The target is the DUF7683 domain-containing protein of Pleionea mediterranea.

Target sequence: MIDMEFKVRRYISEFSEETDELIAEYDLGSFELKEFQIEFGEPNSESPMFDCYPIKECNVEFLAKYLEKEPEWDFVHKAYFLEAHAI

Starting nanobody (VHH) binder, numbered sequentially along the chain: QVQLQESGGGLVQAGGSLRLSCAVSGSGLTIIYMDWYRQAPGKQRELVASLTGLGRIYYADSVKGRFTITRDNAKNTVYLQMNSLKPEDTAVYYCHAKVRLRRELSTIEDYWGQGTQVTVSS

Here is the predicted structure of the unmutated complex.
């Protein structure tokens, strides 16, 4: 199952843990719904994953396969979330 | 507790203008993006405009050049300036916000307003 990128923007949001401000967004270059459901523990196989999913350090190697530009990961000072925006 | 309050709807003649406002209230929040949607009777809700926290703007093709979305960060308020209104723009307009909440646990939530009616007469 392949998501239609034209209607749904999938990206990683990056926040400062010090200021709570949104710092950056990193668009996914590709998306594989079933692989992401497994990686992020989505129990509903019919979910299109339009909710927000926290990213943990253990997710980094998986996400690297789908990102054109990878964040400079800093789980001490930053928070990261997998996001979807219907546009 | 987060609440969205729309205002500025009403009745206007074709060719006229309206400005919608959506104020986001609550503490400990950061707005990730805000959208305007609309729903005409018997139709599905459709995206009209989006504004992200980093300044990306998206418009539906049907409103490009006529509608402008802006935000006042100090007031946590988004506006939709609607110019050159057409009868086809008649709908209930809904504000939507995606926000990060920093309470005990950090969560990301979706909030919707109750809607404001826009009616464009010919």
């Amino acid at each position: 199952m392949i998501d239609m990128e034209f209607k749904v923007r999938r990206y990683i949001s990056e926040f400062s843990e010090e200021t709570d401000e949104l710092i950056a967004e990193y668009d996914l270059g590709s998306f594989e719904l079933k692989e992401f459901q497994i990686e992020f523990g989505e129990p509903n196989s019919e979910s299109p994953m339009f909710d927000c999913y926290p990213i943990k350090e253990c997710n980094v190697e998986f996400l690297a396969k789908y990102l054109e530009k990878e964040p400079e990961w800093d789980f001490v000072h930053k928070a990261y979330f997998l996001e979807a925006h219907a546009i | 507790q987060v609440q969205l309050q729309e205002s500025g709807g009403g009745l206007v003649q074709a060719g006229g203008s309206l400005r919608l406002s959506c104020a986001v209230s609550g503490s400990g929040l950061t707005i990730i993006y805000m959208d305007w949607y609309r729903q005409a009777p018997g139709k599905q809700r459709e995206l009209v405009a989006s504004l992200t926290g980093l300044g990306r703007i998206y418009y539906a093709d049907s409103v490009k050049g006529r509608f402008t979305i802006t935000r006042d960060n100090a007031k946590n308020t988004v506006y939709l300036q609607m110019n050159s209104l057409k009868p086809e723009d008649t709908a209930v307009y809904y504000c939507h916000a995606k926000v990060r909440l920093r309470r005990e646990l950090s969560t990301i939530e979706d909030y919707w307003g109750q809607g404001t009616q826009v009616t464009v007469s010919s």

All structures and effects on binding here are computed predictions, and none has been confirmed by experiment.

K98->V alters a CDR3 lysine that only grazes target F50, E83 and A84. Predicted engagement of the target wanes, and the starting design remains the incumbent. The variant has no reliable pose, so its contacts are unknown. A short, uncharged valine may be a poor partner for the acidic E83.

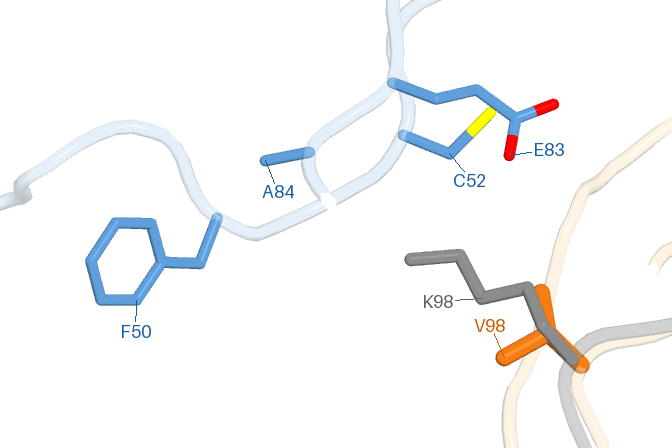
K98->V near target F50, E83 and A84, with the old side chain gray, the new one orange and target residues blue. The close-ups each come from a single predicted structure, whose polar contacts are dashed; the text counts only contacts that most of the models share.

K98->R changes the same loosely engaged lysine. This variant is predicted to bind better and becomes the incumbent. Arginine forms a salt bridge with target E83 and hydrogen bonds to the backbone of F50 and A84. Its broad guanidinium group probably reaches several acceptors at once, which lysine does less readily and valine cannot do.

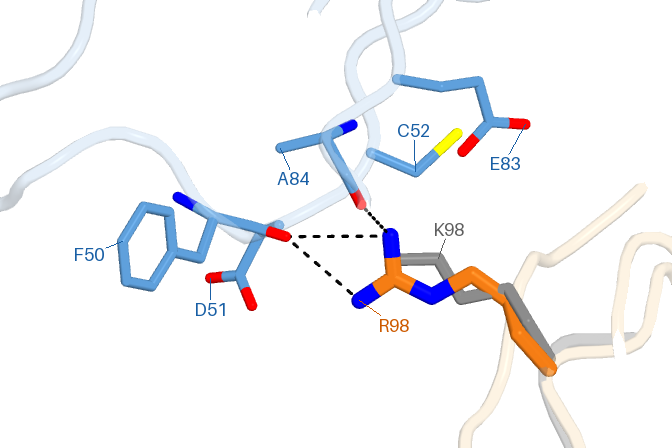
K98->R near target F50, E83 and A84.

T30->V + S106->M + I108->A spans CDR1 and CDR3. Binder T30 touches target F15 and hydrogen bonds to the D20 backbone, S106 skims F81, and I108 rests against C52 and F81. Affinity probably rises above the incumbent's, and all three mutations carry forward. V30 now lies against target D20, M106 reaches P54, and A108 keeps C52. Binder R100 trades its salt bridge with target E17 for one with E83, while I32 loses target F15 and R98 loses its bond to A84. Methionine's nonpolar reach may help, but no mutation is tested alone.

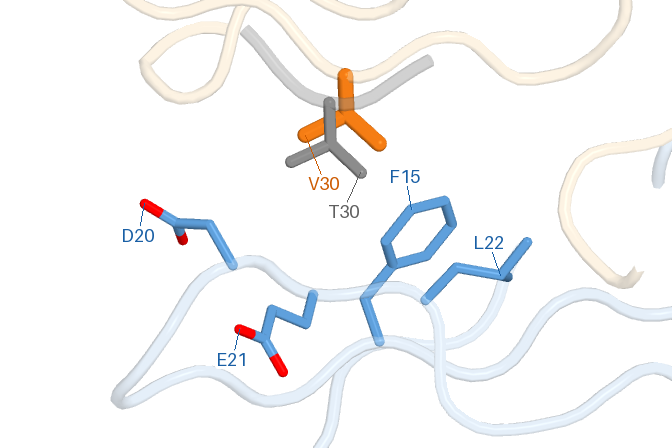
T30->V near target F15 and D20.

The binder is next changed by V30->I + Y33->R + D35->S, all in CDR1. V30 contacts target D20, Y33 hydrogen bonds to the A84 backbone and lies against H85, and D35 hydrogen bonds to H85. A large impairment is predicted, and the incumbent stays. No credible pose emerges. Replacing two partners of target H85 together is a plausible cause, though the effects cannot be separated.

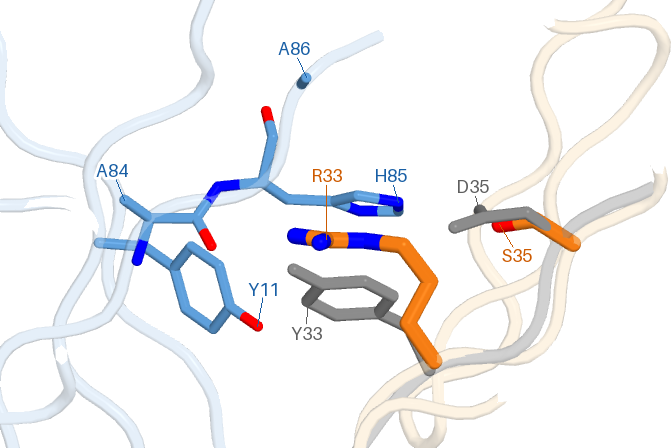
Y33->R + D35->S, overlaid on the earlier design's pose, near target A84 and H85.

Binding is evaluated for I32->W + R100->D. Binder I32 brushes target Y11 and E83, while R100 lies against F15 and F81 and pairs with E83. The mutations hurt predicted binding badly and are dropped. The variant cannot be placed with confidence. Aspartate would bring a negative charge toward target E83, and tryptophan may crowd the same area.

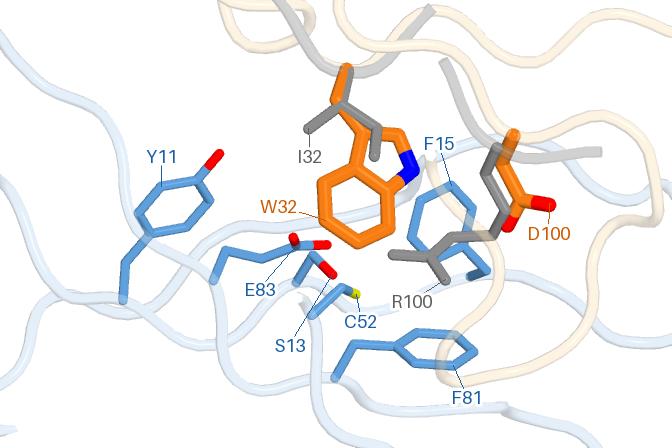
I32->W + R100->D, overlaid on the earlier design's pose, near target Y11, F15, F81 and E83.

I32->L + R102->K swaps the isoleucine at the edge of target Y11 and E83, along with a CDR3 arginine that has no stable contact. The computed change in binding is an increase, making this variant the incumbent. L32 settles against target F15, while K102 finds no lasting partner. Leucine's different branching may suit the aromatic ring, although the lysine could also contribute.

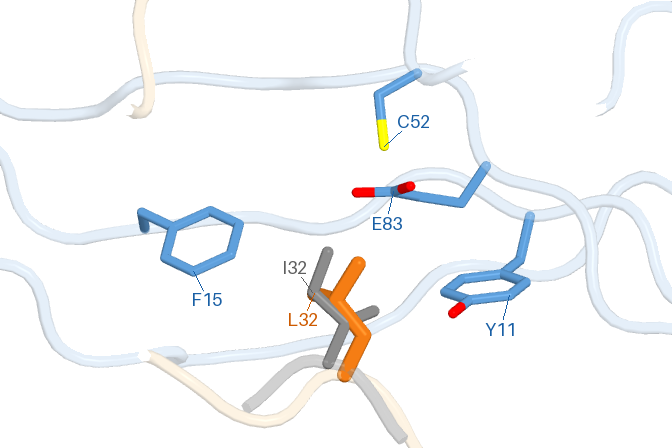
I32->L near target Y11, F15 and E83.

Y33->I + R100->I replaces the binder's tyrosine at target A84 and H85 and its arginine on F15 and F81. Predicted engagement falls sharply, so neither mutation is kept. There is no dependable pose to inspect. Isoleucine offers nonpolar surface but probably lacks the reach and hydrogen bonding these sites use.

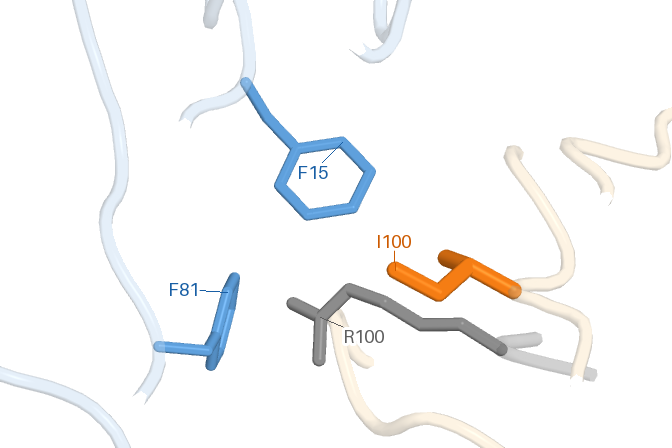
R100->I near target F15 and F81.

Y58->L changes a CDR2 tyrosine that rests on target I87. The variant is predicted to bind far worse and is discarded. Leucine still touches I87, and binder R100 even gains target C52, so the contacts do not explain the loss. Nonpolar contact with I87 alone appears insufficient.

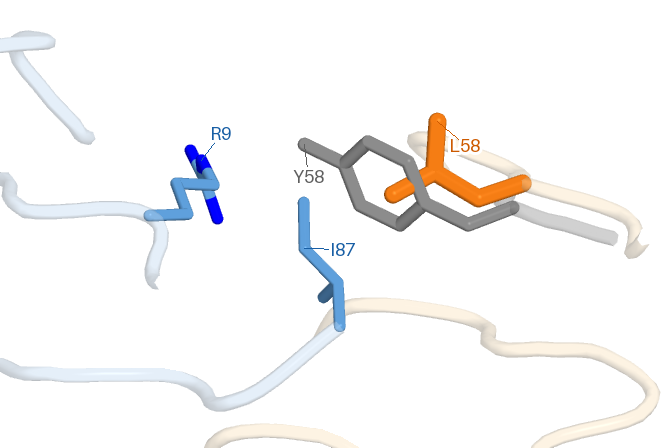
Y58->L near target R9 and I87.

Y33->L + L54->Y + Y58->M alters the binder's contacts with target A84 and H85, the L22 to E25 stretch, and I87, respectively. Affinity probably sinks far below that of the incumbent, which stands. The pose is unresolved. Losing either original tyrosine could be responsible, so little can be concluded about position 54.

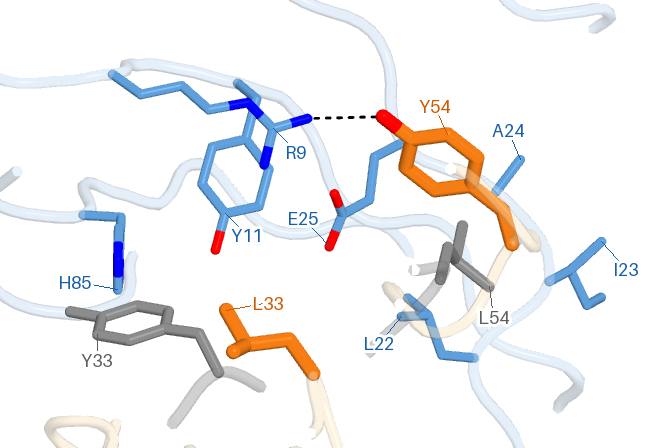
L54->Y + Y33->L near target L22 to E25 and H85.

Y33->L + Y58->W again replaces the binder's tyrosines at target A84 and H85 and at I87, this time leaving L54 in place. Severe impairment follows in the prediction, and the variant is set aside. No trustworthy pose is found. A ring at position 58 does not rescue this combination, though leucine at 33 could mask its effect.

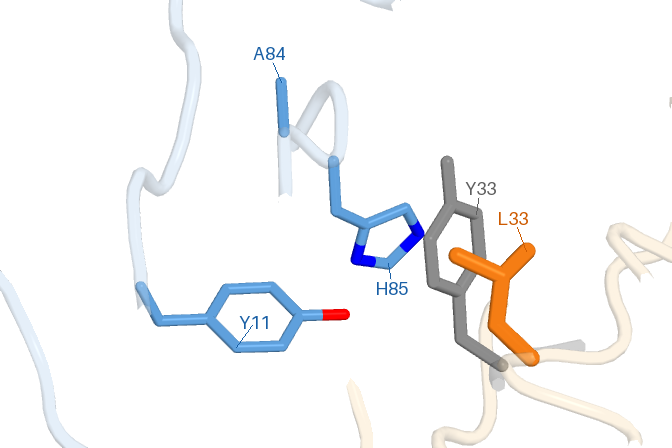
Y33->L near target Y11, A84 and H85.

I57->T mutates a CDR2 residue with no persistent target contact. It neither helps nor hurts predicted binding appreciably, and the incumbent keeps isoleucine. Threonine makes no steady contact either, which suggests that this side chain lies outside the interface.

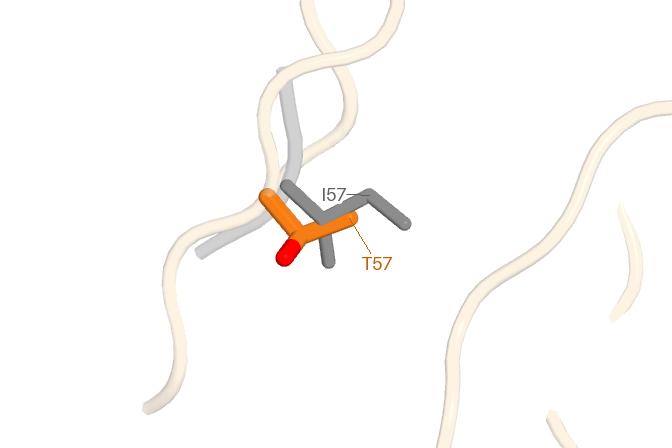
I57->T, with no target residue close enough to be drawn.

R100->S + R103->L removes two CDR3 arginines, the first lying on target F15 and F81 and the second on F81. The computed change in binding is a large decrease, and both mutations are rejected. The pose shifts, S100 loses hold of the target, and L103 only skirts target D20. Long, positive side chains probably suit this aromatic patch with its acidic surroundings.

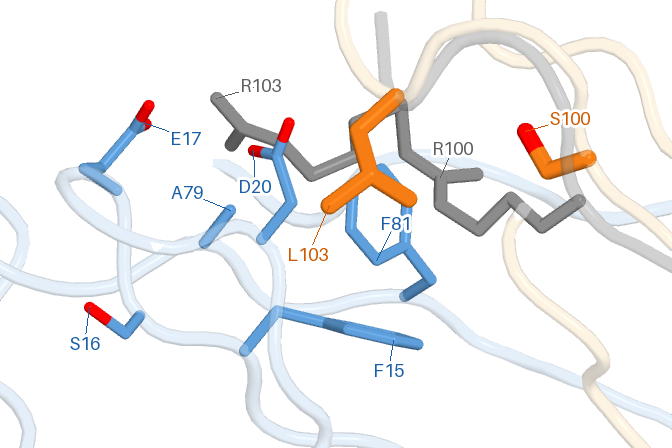
R100->S + R103->L near target F15, D20 and F81.

Y33->W enlarges the binder's ring beside target A84 and H85. Modelled engagement weakens greatly, leaving the incumbent in place. Tryptophan touches target Y11, A84 and H85 and hydrogen bonds to H85, but the bond to the A84 backbone is gone. This single mutation suggests that tyrosine's particular shape and hydrogen bond matter more than added surface.

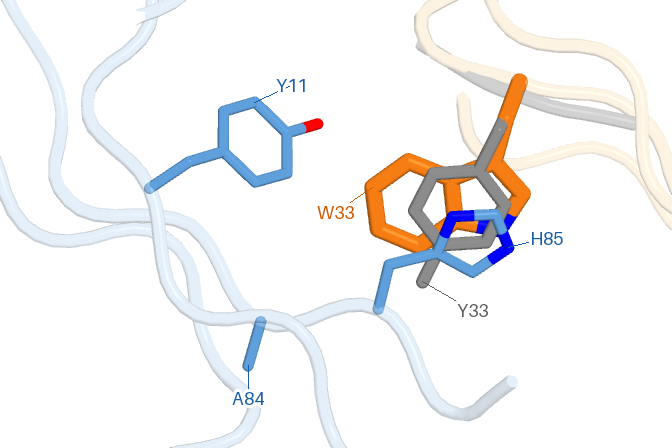
Y33->W near target Y11, A84 and H85.

S50->N + R103->K changes a CDR2 serine in light contact with target H85 and the arginine resting on F81. The variant is expected to bind much worse and is not retained. N50 presses against H85, while K103 has no stable contact. Charge alone may be inadequate at 103, or asparagine may fit poorly beside the histidine.

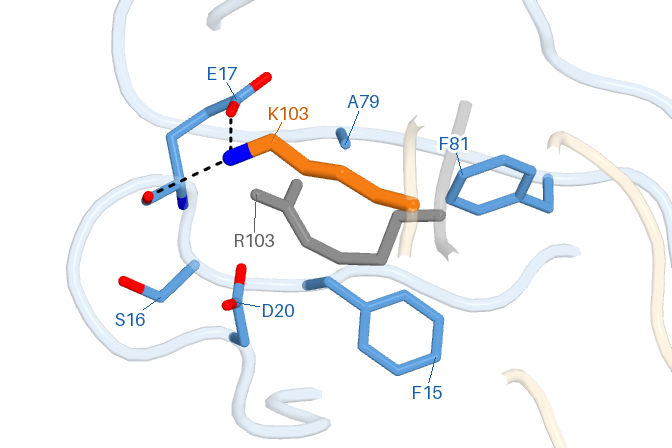
R103->K near target F15, D20 and F81.

L32->S + Y33->A + L54->S shrinks the binder's side chains at target F15, at A84 and H85, and along L22 to E25. Affinity probably drops well below the incumbent's, by a large margin, so the mutations are dropped. S32 only grazes target L22, A33 scarcely reaches H85, and S54 retains just E25, now with a hydrogen bond. Binder R98 exchanges its bond to target F50 for contacts with E83 and A84, R100 loses F81, and R103 bonds to D20. The new polar contacts apparently cannot replace the lost packing.

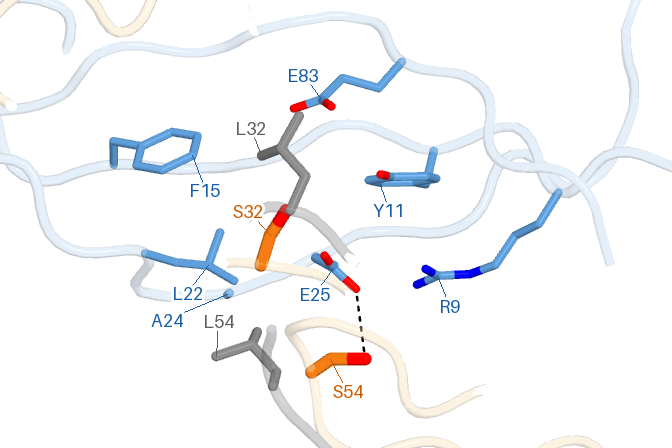
L54->S + L32->S near target F15, L22, A24 and E25.

The binder is changed by T107->I + A108->I in CDR3, where T107 has no steady partner and A108 touches target C52. Enhanced binding is predicted, and the variant becomes the incumbent. I107 stays clear of the target, and the restored I108 only brushes C52 and E83. The gains appear elsewhere: binder S50 hydrogen bonds to target H85, K102 forms a salt bridge with E21, and R103 makes a backbone hydrogen bond to D20. The mutations may act indirectly by reshaping the loop.

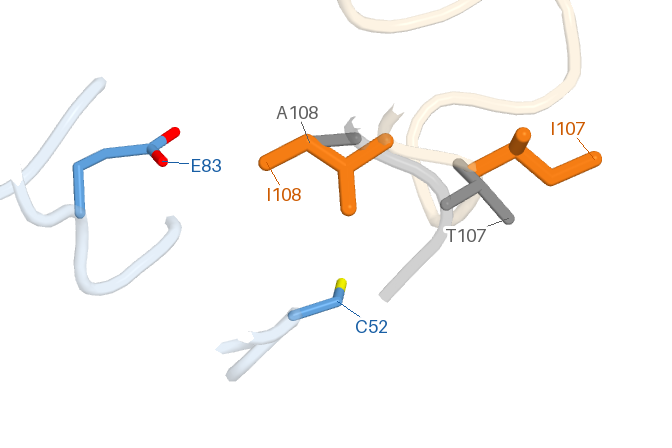
T107->I + A108->I near target C52 and E83.

This incumbent is the best design overall, predicted to bind far better than the start through a confidently modelled interface. It carries T30->V + I32->L + K98->R + R102->K + S106->M + T107->I.

Final sequence: QVQLQESGGGLVQAGGSLRLSCAVSGSGLVILYMDWYRQAPGKQRELVASLTGLGRIYYADSVKGRFTITRDNAKNTVYLQMNSLKPEDTAVYYCHARVRLKRELMIIEDYWGQGTQVTVSS

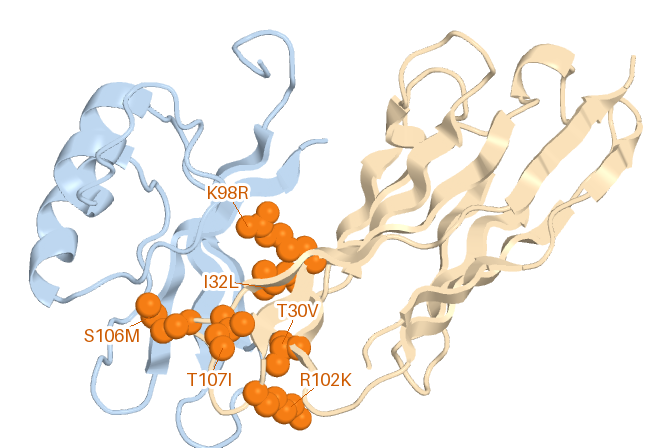
The final complex, with the target pale blue, the binder pale orange and side chains that differ from the start as orange spheres.

For this target, the predictions favor tyrosine at binder position 33 against target A84 and H85, tyrosine at 58, which in the final model touches I87 and hydrogen bonds to R9, and arginine at 98 beside the F50 backbone. Single mutations support each of these choices.

Less directly, they favor long, basic CDR3 side chains: R100 across target F15, F81 and E83, with K102 and R103 near D20 and E21. Small polar D35 and S50 on the binder hydrogen bond to target H85. Nonpolar V30, L105 and M106 cover the target's F15, F81 and P54 region, while binder L54 lies along target L22 to E25. Binder L47 on target I87 and R56 paired with target D27 persist but are untested.

The predictions argue against replacing either tyrosine, even with another aromatic at 33, against shortening the basic side chain at 98 or 100 or placing an acid near target E83, and against trading broad packing for small polar residues.